User: Which surface of the ribosomal protein uL18 from Mycoplasmatota does this nanobody cover?
Target: MAKLSRNQARKAKNLKIRTKITGTAERPRLSVFRSHMNFSAQLIDDSKSITIVGITTAKKGSKEYHGNIKSAHELGLKFAKMIKEKNVSKIVFDRSGYLYHGRVKAFAEALRSEGIEF
Starting nanobody: QVQLQESGGGLVQAGGSLRLSCAASGHTFSDYSMGWFRQAPGKEREFVGAINSFFGSTSYADSVKDRFTISRDNAKNTVYLEMNNLKPEDTAVYYCAAADVSLLGATGPSNFDYWGQGTQVTVSS

A model of the two together, with the target as the first chain:
């Protein structure tokens, strides 16, 4: 039954793709948010619906510009330290719909330079 | 850039209370994540608690939970650590710290960029 086998394989592939985006306590999901002025990230345990650690360049009442590659890279270095302090070394990187370049890439490269695996 | 100065330390009997203050210089005080750390003789600097207005949360080390309270007064550029039911093991130099970025869940000293000089708290038995 070739159609049933192809359909079963497609469903299994789709399930595997979806589980790559879901974080757990042992391999949390790292989600990013990029605005014109700021960059943010959260490390999330989806199994418990909690944020383990979070970081942002944004500040209440501030209009300082942090929308550049340098700021994203520096933020990545700081966030890697926070992640390691939680005894986490492996994550699932969730680009949150952004392309892998510019600030997102700089942030991710900083994490890898500090030994975070993904 | 912010400069931090702690005050309010001293000698207190076990079971007593103290309120530490941390005065910060800077027009954007409300922007910083603020934390309290302490260091007993011969030990590493350890996390006590933190407050961040952007994330709207406070957090505490388990050893001080329900006894210590962090608050901030942005009009006075001051963070407070209210310590109740003090124990001899709370004896330490207490440091105020601030981070340039907004932090949630950070407990390591390396996550903070600015530090005060510390204030001694001694709890006698």
């Amino acid at each position: 039954m070739a159609k049933l086998s192809r359909n079963q394989a497609r469903k299994a592939k789709n399930l595997k793709i979806r589980t790559k985006i879901t974080g757990t306590a042992e391999r949390p999901r790292l989600s990013v948010f990029r605005s014109h002025m700021n960059f943010s990230a959260q490390l999330i345990d989806d199994s418990k619906s909690i944020t383990i650690v979070g970081i942002t360049t944004a500040k209440k009442g501030s209009k300082e510009y942090h929308g550049n590659i340098k700021s994203a890279h520096e933020l990545g270095l700081k966030f890697a330290k926070m992640i390691k302090e939680k005894n986490v070394s492996k994550i699932v990187f969730d680009r949150s719909g952004y392309l892998y370049h510019g600030r997102v890439k700089a942030f991710a490269e900083a994490l890898r330079s500090e030994g975070i695996e993904f | 850039q912010v400069q931090l100065q702690e005050s309010g330390g001293g000698l207190v009997q076990a079971g007593g209370s103290l309120r530490l203050s941390c005065a910060a210089s800077g027009h954007t005080f409300s922007d910083y994540s603020m934390g309290w750390f302490r260091q007993a003789p011969g030990k590493e600097r350890e996390f006590v608690g933190a407050i961040n207005s952007f994330f709207g949360s406070t957090s505490y080390a388990d050893s001080v939970k329900d006894r210590f309270t962090i608050s901030r007064d942005n009009a006075k550029n001051t963070v407070y650590l209210e310590m109740n039911n003090l124990k001899p093991e709370d004896t330490a130099v207490y440091y105020c710290a601030a981070a340039d970025v907004s932090l949630l869940g950070a407990t390591g000293p390396s996550n903070f960029d600015y530090w005060g000089q510390g204030t001694q708290v001694t709890v006698s038995s």

Model: It covers a strand (Thr51 to Thr56), the following loop (Thr57 to Lys60) and a helix face (Leu75 to Lys86). The binder's CDR3 pairs with the strand and reaches across to the helix, while CDR1 and CDR2 meet the loop. Numbering is sequential along each chain, without an antibody scheme. All structures and binding effects here are computed, not measured. Each design mutates the template, the best binder so far.

User: After L103K, how well does this binder bind?

Model: Far less well, by prediction. The binder's Leu103 rests on target Ile55 and Met82, and with lysine no reliable pose emerges. A charge is probably costly on this hydrophobic patch.

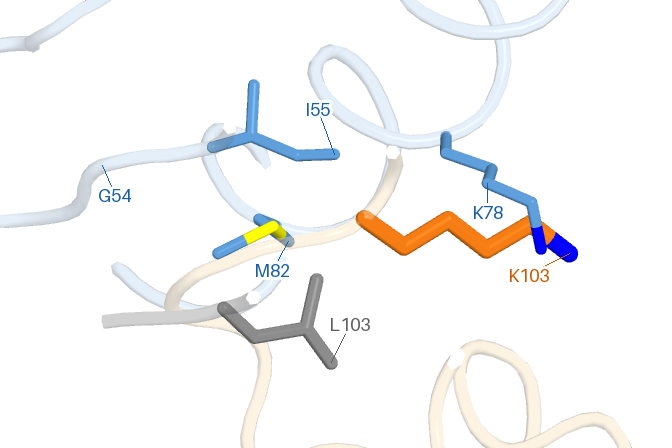
L103K overlaid on the template's pose, with the old side chain gray, the new one orange, and target Gly54, Ile55, Lys78 and Met82 blue. In every panel, a dashed line is a polar contact in that particular model; only those that persist from model to model count as bonds in the text.

User: What would you expect from N111L?

Model: Expect stronger binding. The binder's Asn111 hydrogen-bonds to target Glu85, whereas leucine lies against Lys78, Lys81 and Met82. Lysine stems are hydrocarbon, so with methionine they plausibly make a good seat for it. Binder Thr107 also replaces Ser110 in bonding to Glu85. This becomes the template.

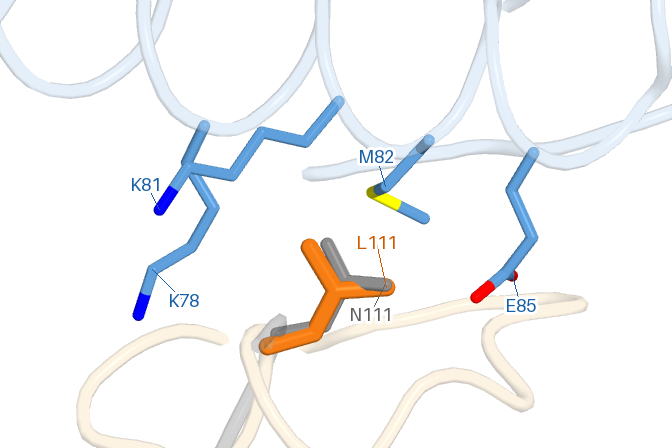
N111L with target Lys78, Lys81, Met82 and Glu85.

User: Does the F55M variant bind more tightly than the template?

Model: No, predicted binding is much weaker. The binder's Phe55 covers target Gly54, Ile55 and Thr56, but methionine finds no lasting contact. Binder Ser102 also loses its bond to the target's Ala58 backbone. A flat ring probably fits this strand better than a flexible chain.

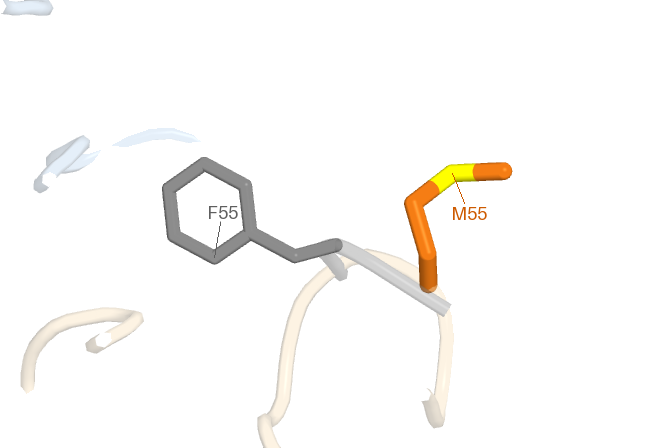
F55M, with the template overlaid on the new pose and no target residue near enough to draw.

User: True or false: D100S/L104F/T107I strengthens binding.

Model: False; modelled binding falls sharply, with no dependable pose. In the template, Asp100 makes a backbone hydrogen bond with target Lys59, Leu104 pairs with Gly54, and Thr107 bonds to Glu85. Isoleucine lacks threonine's hydroxyl, which may matter, but the three effects cannot be separated.

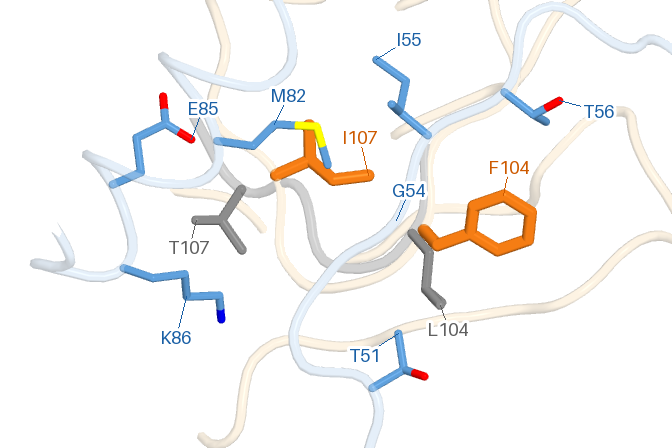
L104F and T107I with target Thr51, Gly54, Met82 and Glu85.

User: Quick question: does F54Y/L104F make it bind better?

Model: Yes, predicted binding goes up. The binder's Tyr54 keeps phenylalanine's contacts with target Thr56, Ala58 and Lys59. Its Phe104 retains the contacts with Thr51 and Gly54 and adds Val53. Wider coverage of the strand may help, though this design cannot divide the credit. Both mutations enter the template.

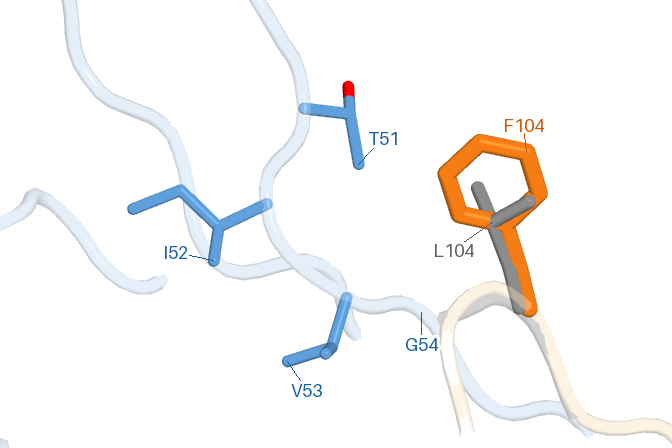
L104F with target Thr51, Ile52, Val53 and Gly54.

User: Tell me whether Y54F/G108V/L111P leaves it better or worse.

Model: Much worse, as computed. The binder's Phe54 shifts from target Thr56 toward Lys60. Val108 gives up glycine's backbone bond to Glu85 and instead presses on the helix, and Pro111 loses Lys81. Replacing glycine and introducing proline both restrict the backbone, so CDR3 may be strained.

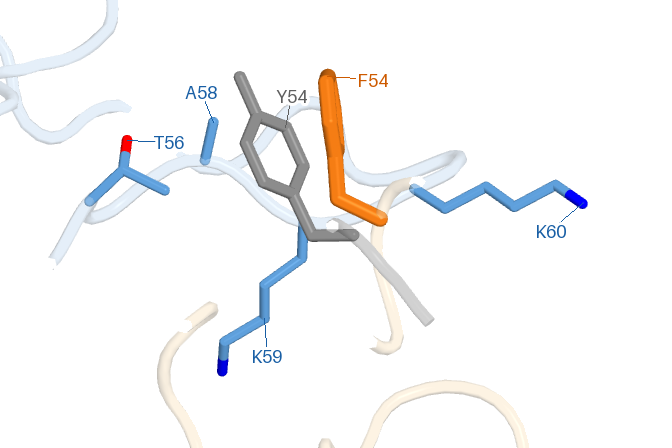
Y54F with target Thr56, Ala58, Lys59 and Lys60.

User: How does it fare after S57A/F104L?

Model: Probably less well than before. Binder position 57 has no steady contact as serine or alanine. Leu104 keeps the backbone pairing with target Gly54 but no longer reaches Val53, the more visible loss.

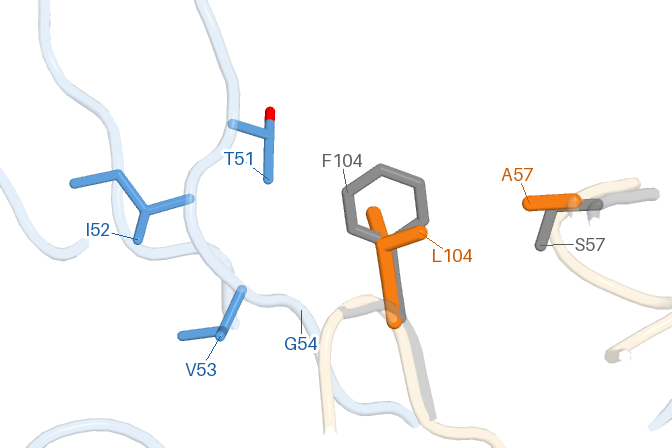
F104L and S57A, with target Thr51 to Gly54.

User: What would you expect from F104L alone?

Model: Expect weaker binding. The binder's leucine holds on to target Gly54 but lacks the ring's contacts with Thr51 and Val53. This isolates a predicted benefit of Phe104 in this template, which keeps it.

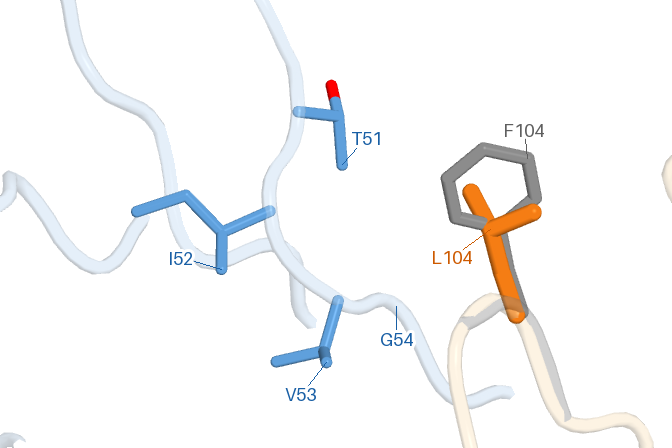
F104L with target Thr51 to Gly54.

User: Does F104H/S110W bind more tightly than the template?

Model: No; predicted binding is far weaker, and the pose is uncertain. Histidine puts a polar ring where the binder's Phe104 covers target Thr51, Val53 and Gly54. Tryptophan adds bulk where Ser110 only grazes Lys81. Either could be responsible.

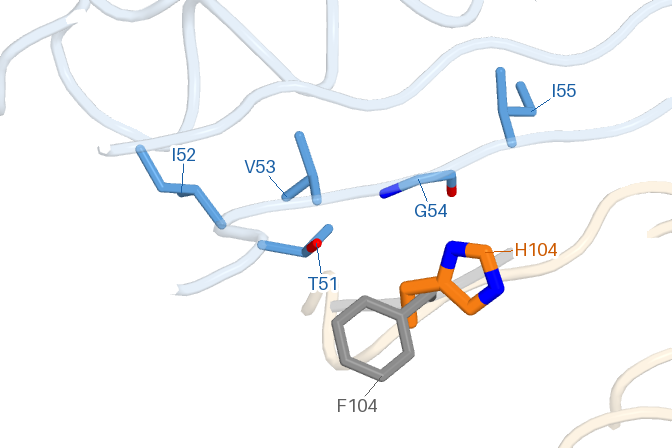
F104H overlaid on the template's pose, with target Thr51 to Ile55.

User: True or false: S53H/Y54F/T107E improves binding.

Model: False; modelled binding weakens. The binder's His53 still touches target Lys60, and Phe54 keeps tyrosine's partners. Glu107 keeps the backbone bond to target Glu85 but loses threonine's side-chain bond. Placing one acid beside another is a plausible cause, though it is not isolated.

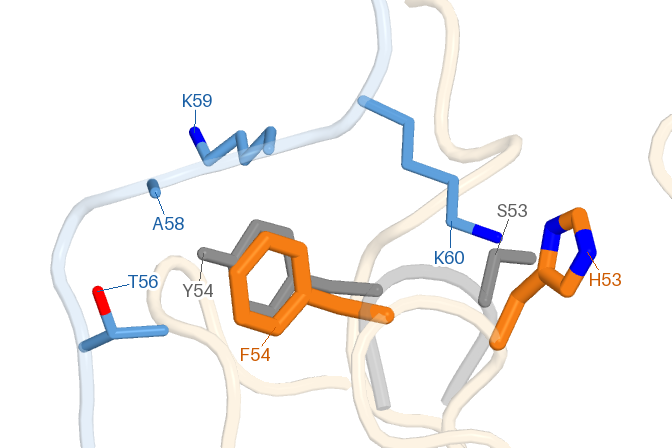
Y54F and S53H with target Thr56, Ala58, Lys59 and Lys60.

User: Does Y54R/L111F make it bind better?

Model: No, it is predicted to bind far worse. The binder's Arg54 keeps only target Ala58, losing Thr56 and Lys59, and its positive charge may suit this lysine-bearing loop poorly. Phe111 touches Lys81 and Met82 but misses Lys78. A new salt bridge from binder Asp100 to target Lys59 does not rescue the design.

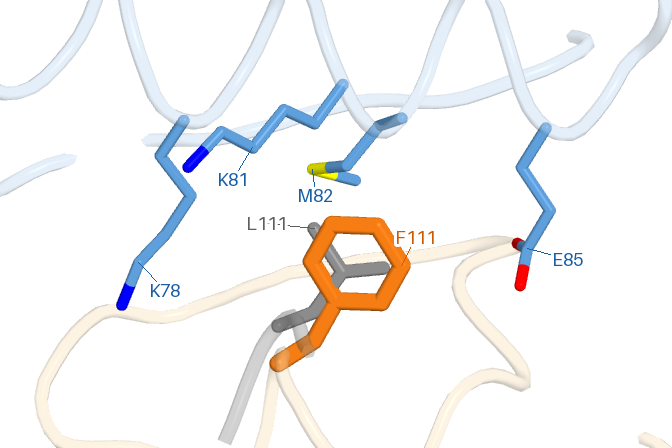
L111F with target Lys78, Lys81, Met82 and Glu85.

User: Is T28L/D100N/S110T better or worse than the template?

Model: Worse, by prediction. The binder's Leu28 just brushes target Glu64, and Thr110 grazes Lys81 as serine does. Asn100 keeps the backbone bond with Lys59 and adds a hydrogen bond to Lys78. The contacts don't explain the drop, though losing a negative charge near these lysines could contribute.

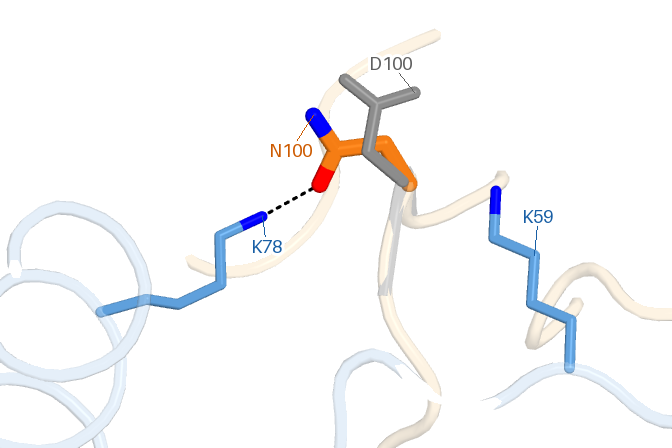
D100N with target Lys59 and Lys78.

User: After S53G/F104L/T107A, how well does it bind?

Model: Probably less well. All three binder side chains shrink: Gly53 nearly loses target Lys60, Leu104 loses Thr51 and Val53, and Ala107 gives up the hydrogen bonds to Glu85. Since F104L is unfavorable alone, the cost of the other two is unclear.

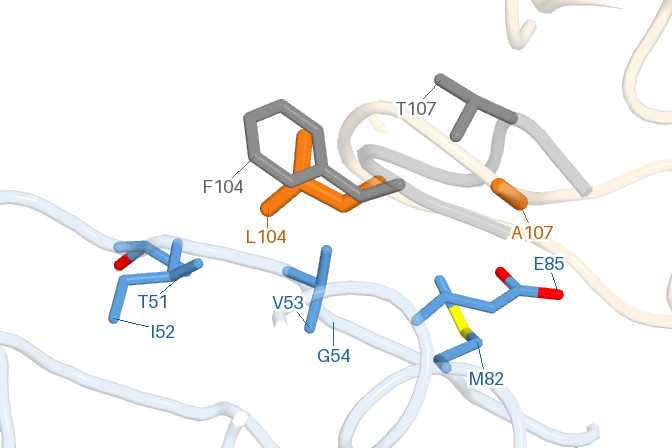
F104L and T107A with target Thr51, Val53, Gly54, Met82 and Glu85.

User: What would you expect from F29I?

Model: Expect roughly unchanged binding. Neither side chain at this CDR1 position steadily touches the target, which fits the outcome. The template keeps Phe29.

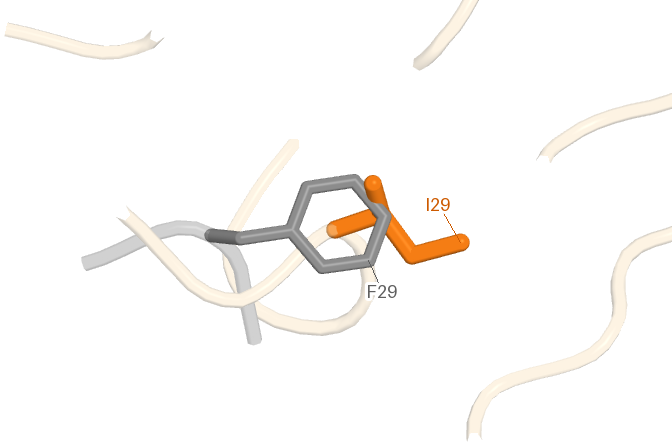
F29I, with the template overlaid on the new pose and no target residue within drawing range.

User: Does L111N bind more tightly than the template?

Model: No, computed binding is weaker. The binder's Asn111 and Ser110 regain hydrogen bonds to target Glu85, but leucine's packing on Lys78, Lys81 and Met82 disappears. Exposed hydrogen bonds compete with water, which may be why the packing is worth more.

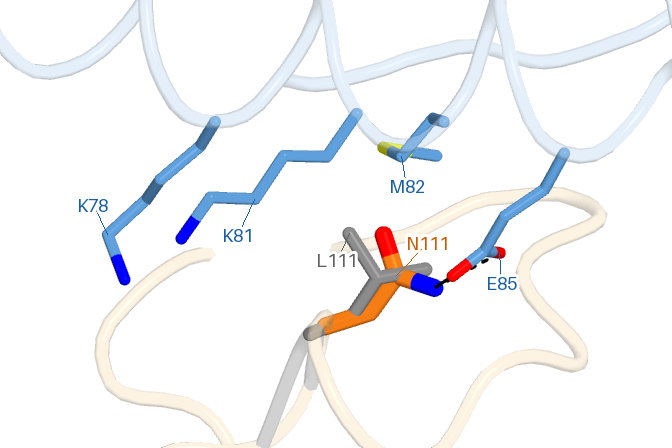
L111N with target Lys78, Lys81, Met82 and Glu85.

User: True or false: D31V/L103W strengthens binding.

Model: False; predicted binding gets much weaker. The binder's Val31 trades target Lys60 for Ser62 and removes a negative charge beside Lys59. Trp103 still touches Ile55 and Met82, but binder Leu111 loses Lys81, hinting that the large ring displaces CDR3. Neither mutation can be blamed alone.

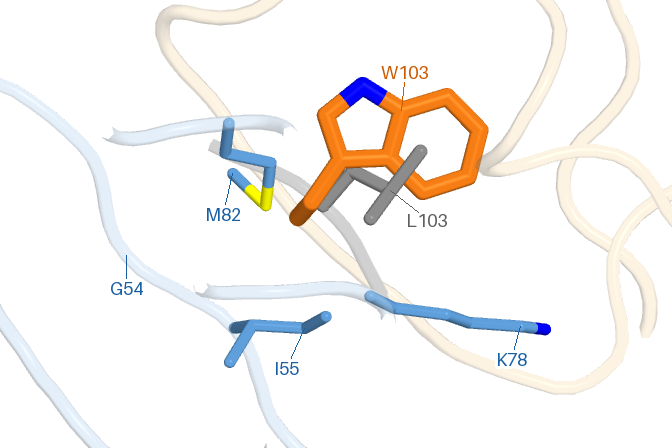
L103W with target Gly54, Ile55, Lys78 and Met82.

User: Does N52D/G56R/F104L make it bind better?

Model: Yes, predicted binding goes up, and this becomes the template. Binder positions 52 and 56 make no steady target contact before or after, and Leu104 loses target Val53. Binder Phe55 gains contact with Gly54 and Gly105 a backbone bond to Lys86, but both also appear in weaker designs, so the contacts don't explain the gain. Because F104L alone is unfavorable, the CDR2 pair probably contributes, perhaps by shaping its loop.

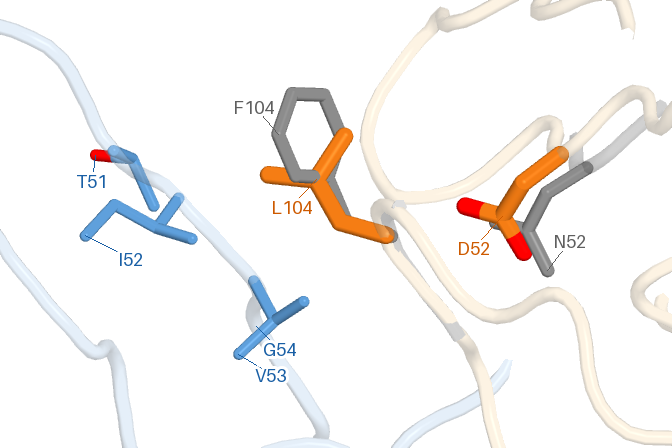
F104L and N52D, with target Thr51 to Gly54.

User: Which design is best overall?

Model: That one, which differs from the start by N52D/F54Y/G56R/N111L. It is predicted to bind far better than the starting nanobody, with a confidently modelled interface.
Final nanobody: QVQLQESGGGLVQAGGSLRLSCAASGHTFSDYSMGWFRQAPGKEREFVGAIDSYFRSTSYADSVKDRFTISRDNAKNTVYLEMNNLKPEDTAVYYCAAADVSLLGATGPSLFDYWGQGTQVTVSS

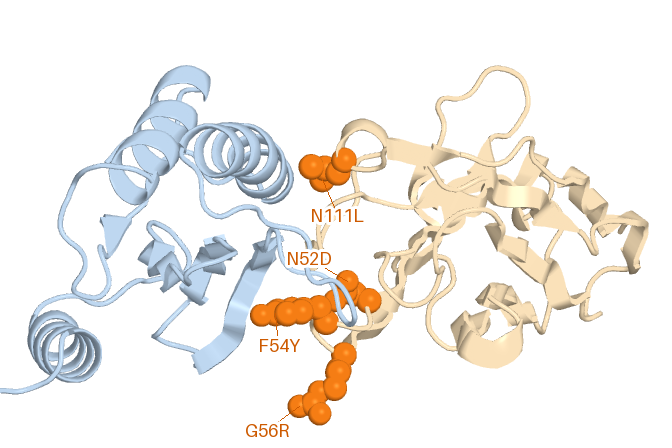
The final complex, with the target pale blue, the binder pale orange and side chains that differ from the start as orange spheres.

User: What does this target want from a binder?

Model: The predictions favor backbone pairing with its strand, surrounded by well-fitted hydrophobic side chains. Binder Ser102 and Leu104 pair with target Thr56 and Gly54, while Val101 and Leu103 cover the patch formed by Ile55, Leu75 and Met82. Leucine at binder position 111 is the best-supported gain, lying on target Lys78, Lys81 and Met82. Position 104 takes leucine or phenylalanine, with the ring preferred in the one direct comparison.

In CDR2, the predictions favor aromatic residues at 54 and 55, against the target's loop and strand. Asp52 and Arg56 are supported only together. Around the edge, the best design keeps Thr107 and Gly108 bonded to target Glu85, Asp113 paired with Lys78, and Asp31 and Asp100 near the loop's lysines.

The clearest things to avoid are lysine at binder position 103, methionine at 55 and asparagine at 111. Tryptophan at 103, arginine at 54, histidine at 104, replacing Thr107 and stiffening CDR3 also look unfavorable, although those predictions come only from combined mutations.